Mutating a minibinder against a histidine triad nucleotide-binding protein

The target, a histidine triad nucleotide-binding protein from a Clostridiaceae bacterium, or possibly one domain of it: MKTKEDCIFCKISSGDIPSKFVWSNEDVIAFHDMNPQAPVHVLLVPRHHSDNILDLAAEEEGRQVFSQLLAAVPRVADALGVSESGFRLIINTGKGGGQSVMHLHIHLVAGEGLSESIV

The starting minibinder, 68 residues long: DEGIDFDDEEVDRLIDFLKGMSEDFRDLIVKHFWNQMSESSKEKYYKRFKKYFKDQFEKYYEEFKKNQ

Structure prediction before any mutation:
């Protein structure tokens, strides 16, 4: 498993900085966003470090890691009680895409007041 | 109390990580972990975190003490 010492999400994943998880397994952690933008705002984060989706896609292990994220989605949605009501998944890439932590993560946002507009 | 108990090493690691951040991002990180801390950990470590809260430190601490 690839990790990066100067990464807050790697430290949360390893337990070096304690955090509450909505759901977790050996490959993926899910926890509430530090600055929530919706009634439900959770991050799905692979324990494997890559800076973004492009870097992950270039790695030999990239498809396997993304498969682990995909498998986690229904589990996280069930834990949050949003499987039937619905949610939005967002992957921000780079500064121009609004990524502030350089460790690949998927935003899961849900709850009343979500606009039908993408932006 | 449903918060997480932190120990000295865990707090030291969080603080060391915070030193490299912009002031705005630092405040978000501190607030996030402060809200997850147990009451005993908040009492034990609030002085160490005071340095990294912005102008609203007194507000956060007063809210904590009100709920004691």
């Amino acid at each position: 498993m690839k990790t990066k010492e100067d990464c807050i999400f790697c430290k949360i994943s390893s337990g070096d900085i304690p955090s509450k998880f909505v759901w977790s397994n050996e490959d993926v952690i899910a926890f509430h966003d530090m600055n929530p933008q919706a009634p439900v705002h959770v991050l799905l984060v692979p324990r494997h470090h890559s800076d973004n989706i492009l870097d992950l896609a270039a790695e030999e292990e990239g498809r396997q890691v993304f498969s682990q994220l995909l498998a986690a989605v229904p589990r996280v949605a069930d834990a949050l009680g949003v499987s039937e009501s619905g949610f939005r998944l967002i992957i921000n890439t780079g500064k121009g895409g609004g990524q502030s932590v350089m460790h690949l993560h998927i935003h899961l946002v849900a709850g009343e007041g979500l606009s039908e507009s993408i932006v | 109390d449903e918060g997480i108990d932190f120990d000295d090493e865990e707090v030291d690691r969080l603080i060391d990580f915070l030193k490299g951040m912009s002031e705005d991002f630092r405040d978000l990180i501190v607030k996030h972990f402060w809200n997850q801390m147990s009451e005993s950990s908040k009492e034990k470590y609030y002085k160490r975190f005071k340095k990294y809260f912005k102008d609203q430190f007194e507000k956060y601490y007063e809210e904590f003490k009100k709920n004691q």

The site combines the target's hydrophobic I8, I12, I17, P18, F31 and M34 with its charged D6, K11, D16 and K20. The binder meets it with an opening loop and two helices. Below, target residues are always marked as such, and all others belong to the binder. Every structure and binding outcome here is a computer prediction, not a measurement.

1. Problem: What does Q36L do in helix 2? Solution: Predicted affinity is about the same, so Q36 stays. Glutamine hydrogen-bonds to the backbone of target K20, whereas leucine only grazes target P18, S19 and K20. That bond appears to add little.

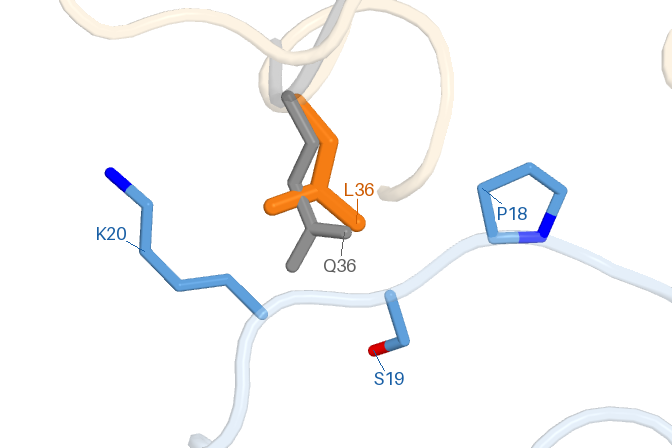
Q36L beside target P18, S19 and K20, with the old side chain gray, the new one orange and target residues blue. The close-ups each come from a single predicted structure, whose polar contacts are dashed; the text follows the consensus of the predictions, so the two can differ.

2. Problem: How does F6L fare in the opening loop? Solution: The calculation strongly disfavors it, and F6 is kept. The phenylalanine rests against target P18, and aromatic rings often pair well with proline. Leucine cannot be placed reliably, so its contacts are unknown.

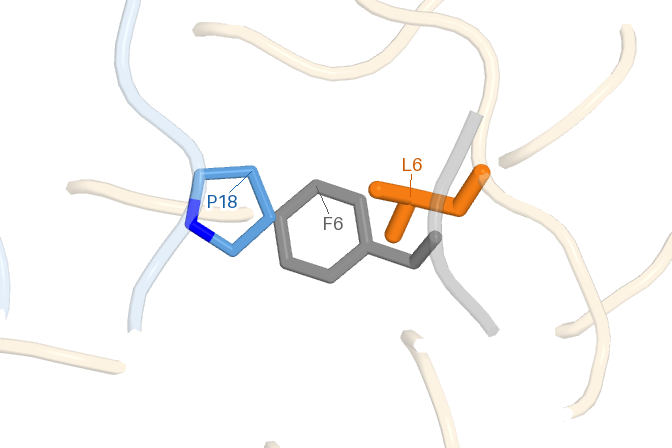
F6L shown with target P18.

3. Problem: What follows from H32Y in helix 2? Solution: Predicted affinity is higher, and Y32 enters the working design. Tyrosine keeps histidine's contact with target M34 and adds a hydrogen bond to the backbone of target H32. Its longer reach and terminal hydroxyl probably suit this partly polar patch.

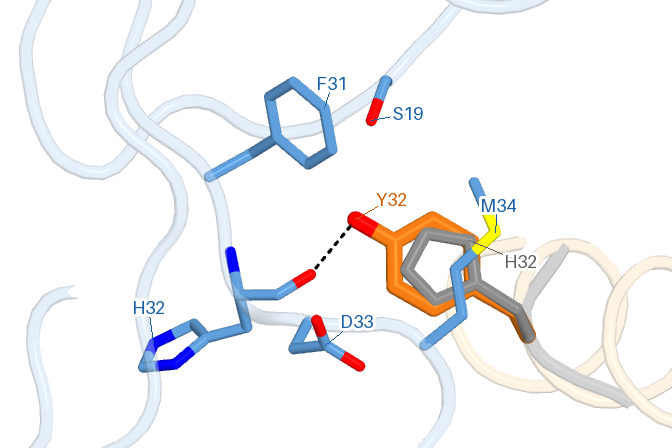
H32Y among target S19, F31, H32, D33 and M34.

4. Problem: And F33L, one residue along? Solution: This mutation is expected to help and is carried forward. Phenylalanine touches target I12 and I17, and leucine retains the latter. The binder also shifts, bringing L14 against target P18, F17 against target D16 and F25 against target D6. The smaller side chain may allow a better overall fit.

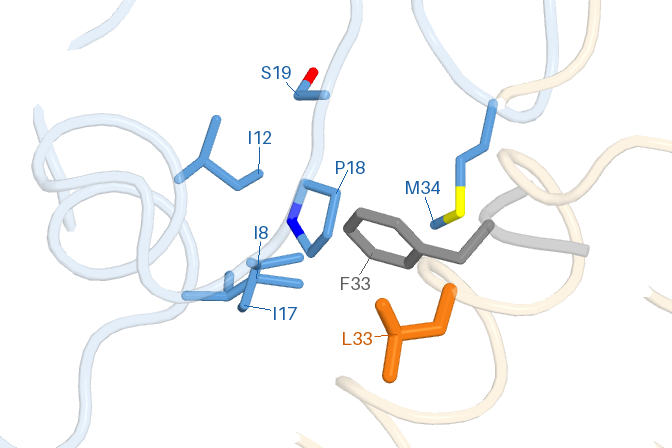
F33L with target I8, I12, I17, P18, S19 and M34.

5. Problem: What is the effect of F25M in helix 2? Solution: Predicted affinity is much lower, so the variant is set aside. The ring lies against target D6, C7, I8 and K11, while methionine merely brushes target I8 and S100. Lost packing may explain the drop in this setting, and R13 also loses its hydrogen bond to the backbone of target D16.

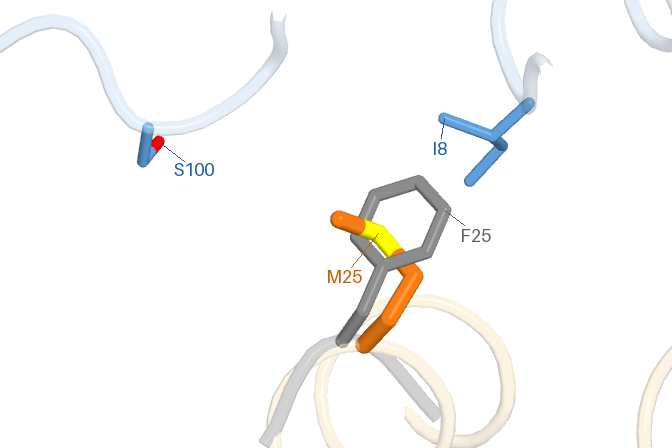
F25M near target I8 and S100, with the old binder laid onto the new pose.

6. Problem: How does L14V/Y32F, with a mutation in each helix, compare? Solution: The pair is strongly disfavored by the calculation, and neither is adopted. Position 14 trades target P18 for target I17. Position 32 loses its hydrogen bond to target S19 and its contacts with target I8 and I17. This variant alone cannot divide the blame.

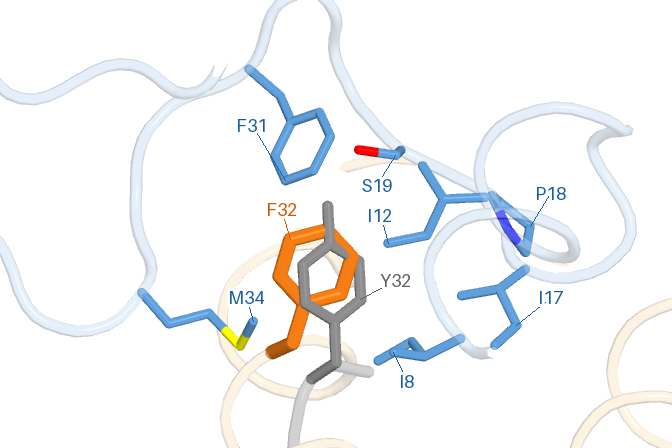
Y32F from the paired variant, with target I8, I12, I17, P18, S19, F31 and M34.

7. Problem: What does L14V in helix 1 do by itself? Solution: It is expected to hurt badly, so L14 remains. The contact again moves from target P18 to target I17, and R13 and F17 lose interactions with target D16. Valine is shorter and less suited to helices than leucine, which may alter how helix 1 sits.

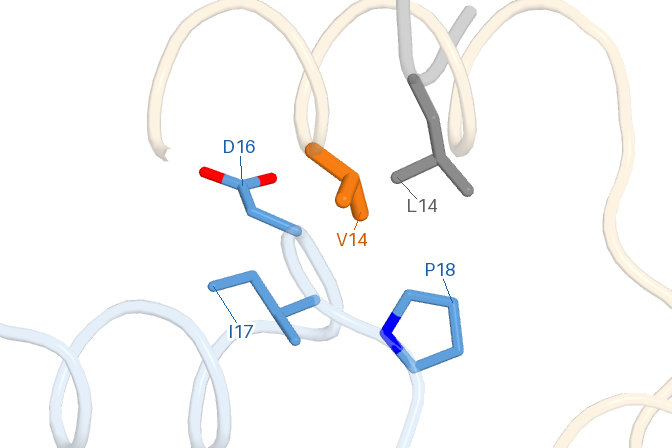
L14V beside target D16, I17 and P18.

8. Problem: Does N35Q in helix 2 change anything? Solution: Predicted affinity holds level, and N35 is retained. Both amides touch target M34. The longer glutamine also hydrogen-bonds to that residue's backbone, with no evident benefit.

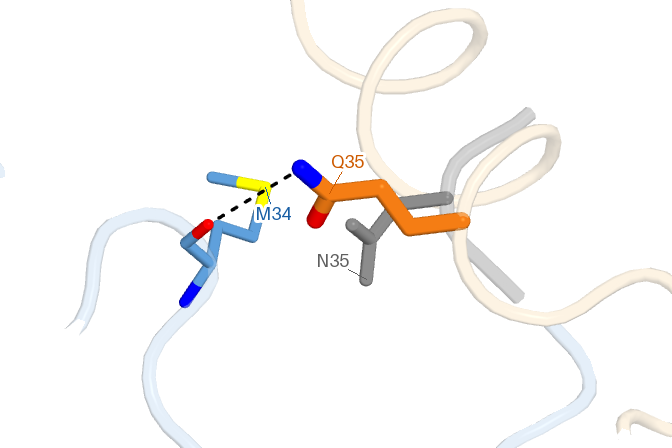
N35Q next to target M34.

9. Problem: What happens with G20K/F25M, spanning helices 1 and 2? Solution: The calculation favors the pair, and both join the working design. Glycine has no lasting target contact, but lysine forms a salt bridge with target D6, which F17 and M21 now touch too. Methionine again gives up the ring's packing and skims target I8 and S100. Only G20K separates this from variant 5, so the lysine evidently more than offsets F25M, though it is never tested alone.

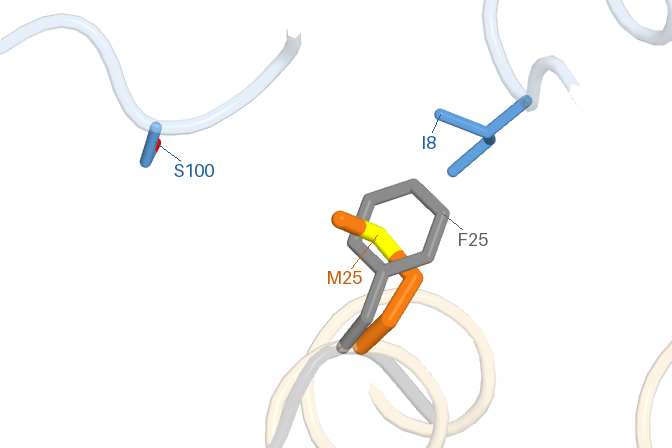
F25M from the paired variant near target I8 and S100, with the old binder overlaid on the new pose.

10. Problem: How does N35Q behave in this new setting? Solution: Predicted affinity is essentially unchanged, and the mutation is left out. Asparagine hardly reaches target K20, whereas glutamine bonds to it through the backbone, touches target M34 and hydrogen-bonds to that methionine's backbone. Such bonds may only repay the cost of displacing water.

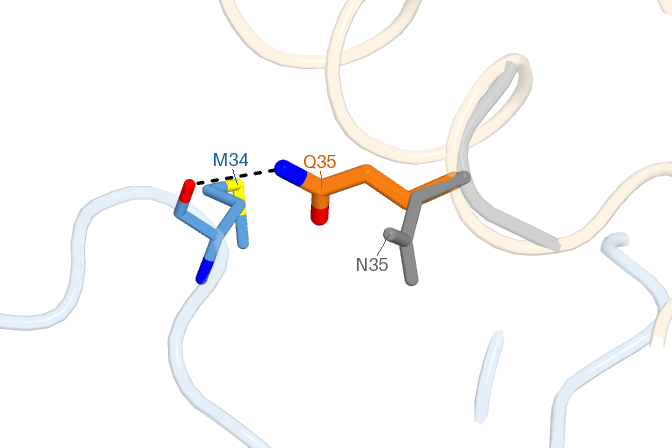
N35Q shown with target M34.

11. Problem: What comes of E10S in helix 1? Solution: Predicted affinity is far lower, so E10 stays. Glutamate leans on target P18, while serine makes no consistent contact. Lost reach and serine's weaker preference for helices are both plausible causes, and a new salt bridge from R13 to target D16 does not compensate.

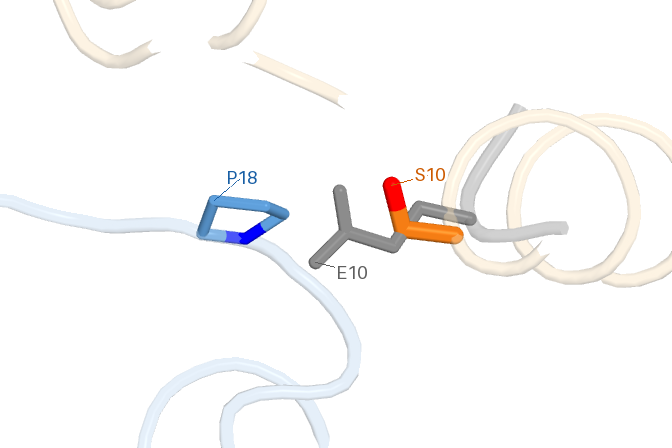
E10S beside target P18.

12. Problem: How is K31R in helix 2 received? Solution: The calculation disfavors it heavily, and K31 is kept. Both residues touch and hydrogen-bond to target N35, but arginine loses lysine's contact with target M34. Since the charge is the same, shape may matter, although this small difference hardly explains so large a drop.

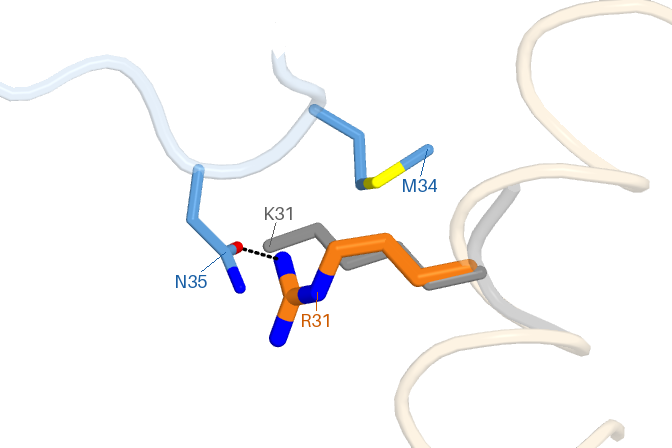
K31R with target M34 and N35.

13. Problem: What does F17I do in helix 1? Solution: Predicted affinity is much higher, and the working design takes it on. Phenylalanine contacts target D6, I8 and K11, while isoleucine settles against target D16 and I17. Hydrogen bonds return between E2 and target K20 and between R13 and target D16, although binder K20 loses its salt bridge to target D6. The smaller hydrophobic residue seems to seat the helix better.

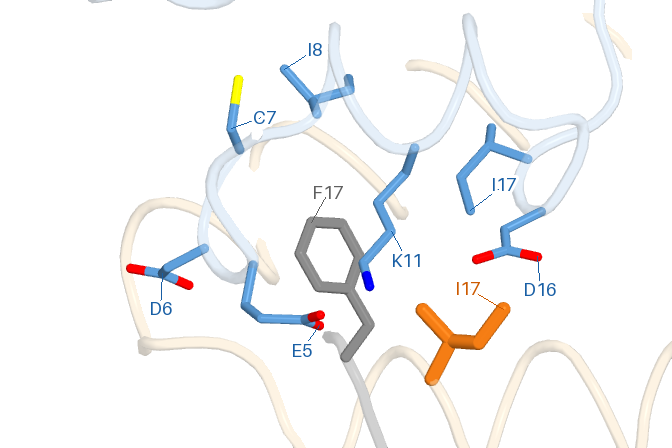
F17I among target D6, I8, K11, D16, I17 and their neighbors.

14. Problem: Where does Y32R in helix 2 lead? Solution: It is expected to hurt considerably, so Y32 remains. Arginine keeps the hydrogen bond to target S19 and adds one to the backbone of target H32, but gives up target I8, I12 and I17. Polar bonds apparently cannot replace a ring against these isoleucines.

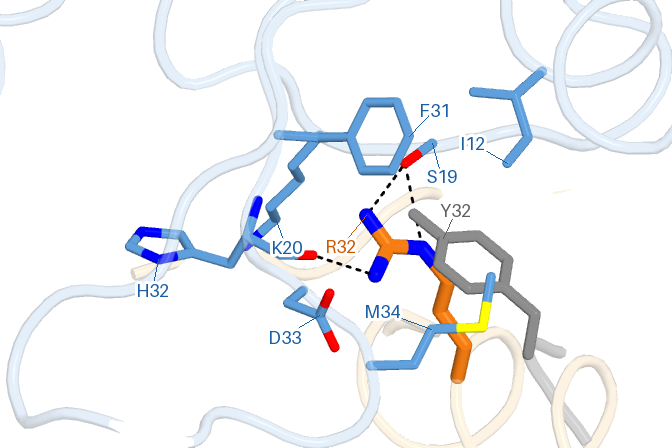
Y32R with target I12, S19, F31, H32, M34 and their neighbors.

15. Problem: What about F6W in the opening loop? Solution: Predicted affinity is sharply lower, and the variant is dropped. Tryptophan still lies against target P18, but the hydrogen bonds from E2 to target K20 and from R13 to target D16 disappear. The larger ring may push its surroundings out of position.

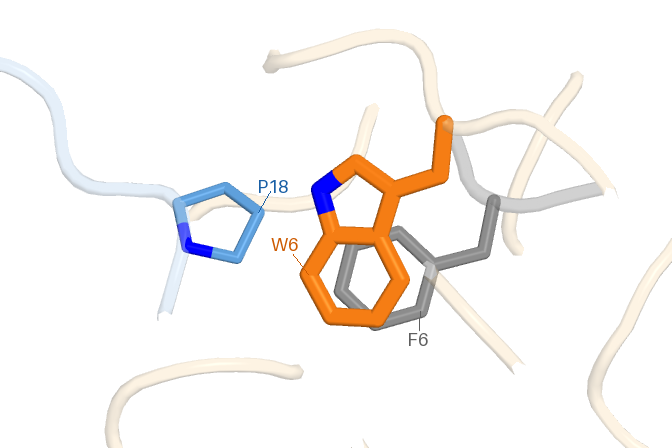
F6W next to target P18.

16. Problem: How does L28I fare in helix 2? Solution: The calculation has no real preference, so L28 stays. Leucine sits just within reach of target I8, M34 and V101. Isoleucine meets target I8 more firmly while I4 loses target K20, which may be an even trade.

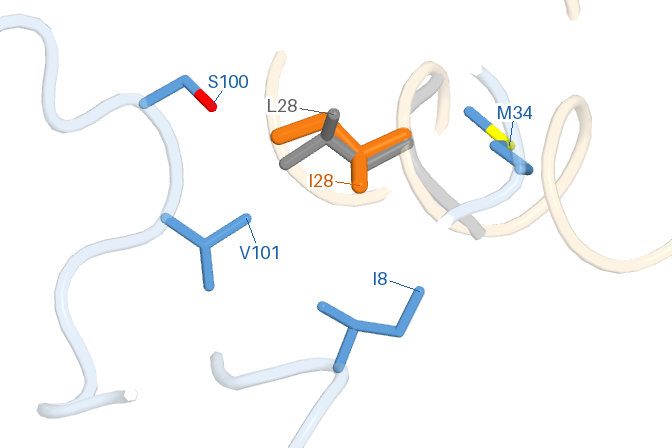
L28I near target I8, M34, S100 and V101.

17. Problem: What results from F6A/Q36S, in the loop and helix 2? Solution: Predicted affinity is much lower, and neither mutation is kept. F6's packing against target P18 vanishes, as does Q36's light touch on target P18, S19 and K20. Earlier variants make F6A the likelier cause, but neither mutation is tested separately.

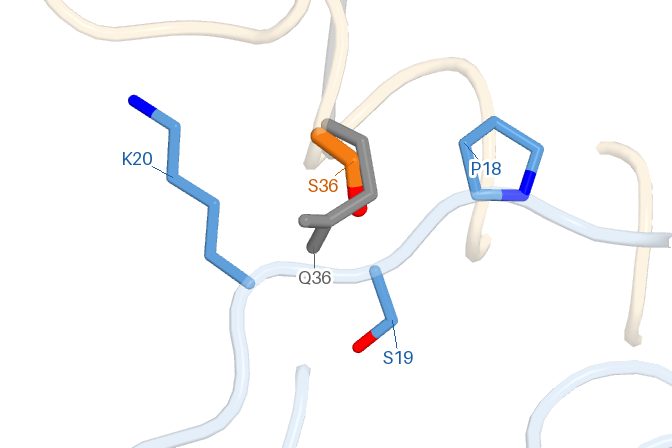
Q36S from the paired variant, beside target P18, S19 and K20.

18. Problem: What does Y32F in helix 2 do alone? Solution: It is disfavored by the calculation, and tyrosine stays. Phenylalanine preserves the packing against target I8, I12, I17, S19, F31 and M34, but cannot hydrogen-bond to target S19. This suggests that the hydroxyl itself contributes.

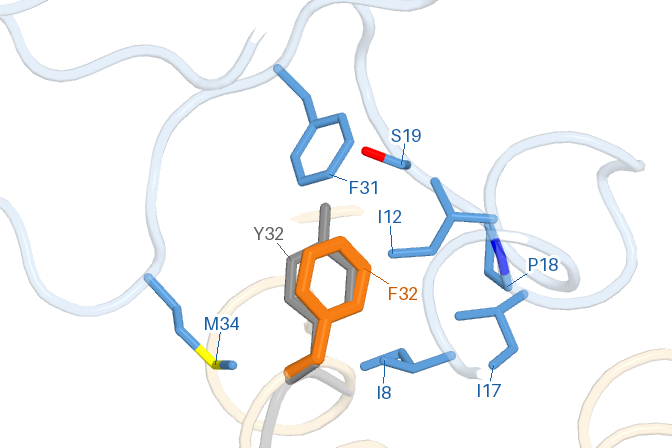
Y32F among target I8, I12, I17, P18, S19, F31 and M34.

The best design overall carries F17I/G20K/F25M/H32Y/F33L, with a confidently modelled interface and much higher predicted affinity than the start: DEGIDFDDEEVDRLIDILKKMSEDMRDLIVKYLWNQMSESSKEKYYKRFKKYFKDQFEKYYEEFKKNQ

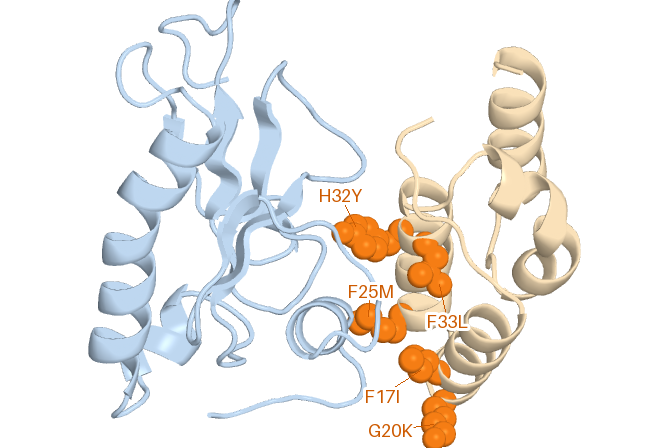
The final complex, with the target pale blue, the binder pale orange and side chains that differ from the start as orange spheres.

The predictions favor a binder that covers this target's hydrophobic surface with carefully sized side chains. In helix 2, tyrosine at 32 is central, laying its ring against the target's isoleucines, F31 and M34 while bonding to target S19. Around it, I29 meets target I8 and I17, and L33 meets target P18. M25 covers target D6, C7 and I8 in the final model, but is favored only alongside lysine at 20.

Along target D16 to K20, the calculation prefers phenylalanine at binder position 6, leucine at 14 and isoleucine at 17. Hydrogen bonds border this packing, from E2 to target K20, R13 to target D16 and S22 to target D6.

The mutations tried singly at 28, 35 and 36 make little predicted difference, even when they add hydrogen bonds. The predictions argue against resizing F6, shortening E10 or L14, swapping K31 for arginine, or removing either the ring or the hydroxyl of Y32. They favor aromatic rings at 6 and 32, and smaller aliphatic side chains at 17 and 33.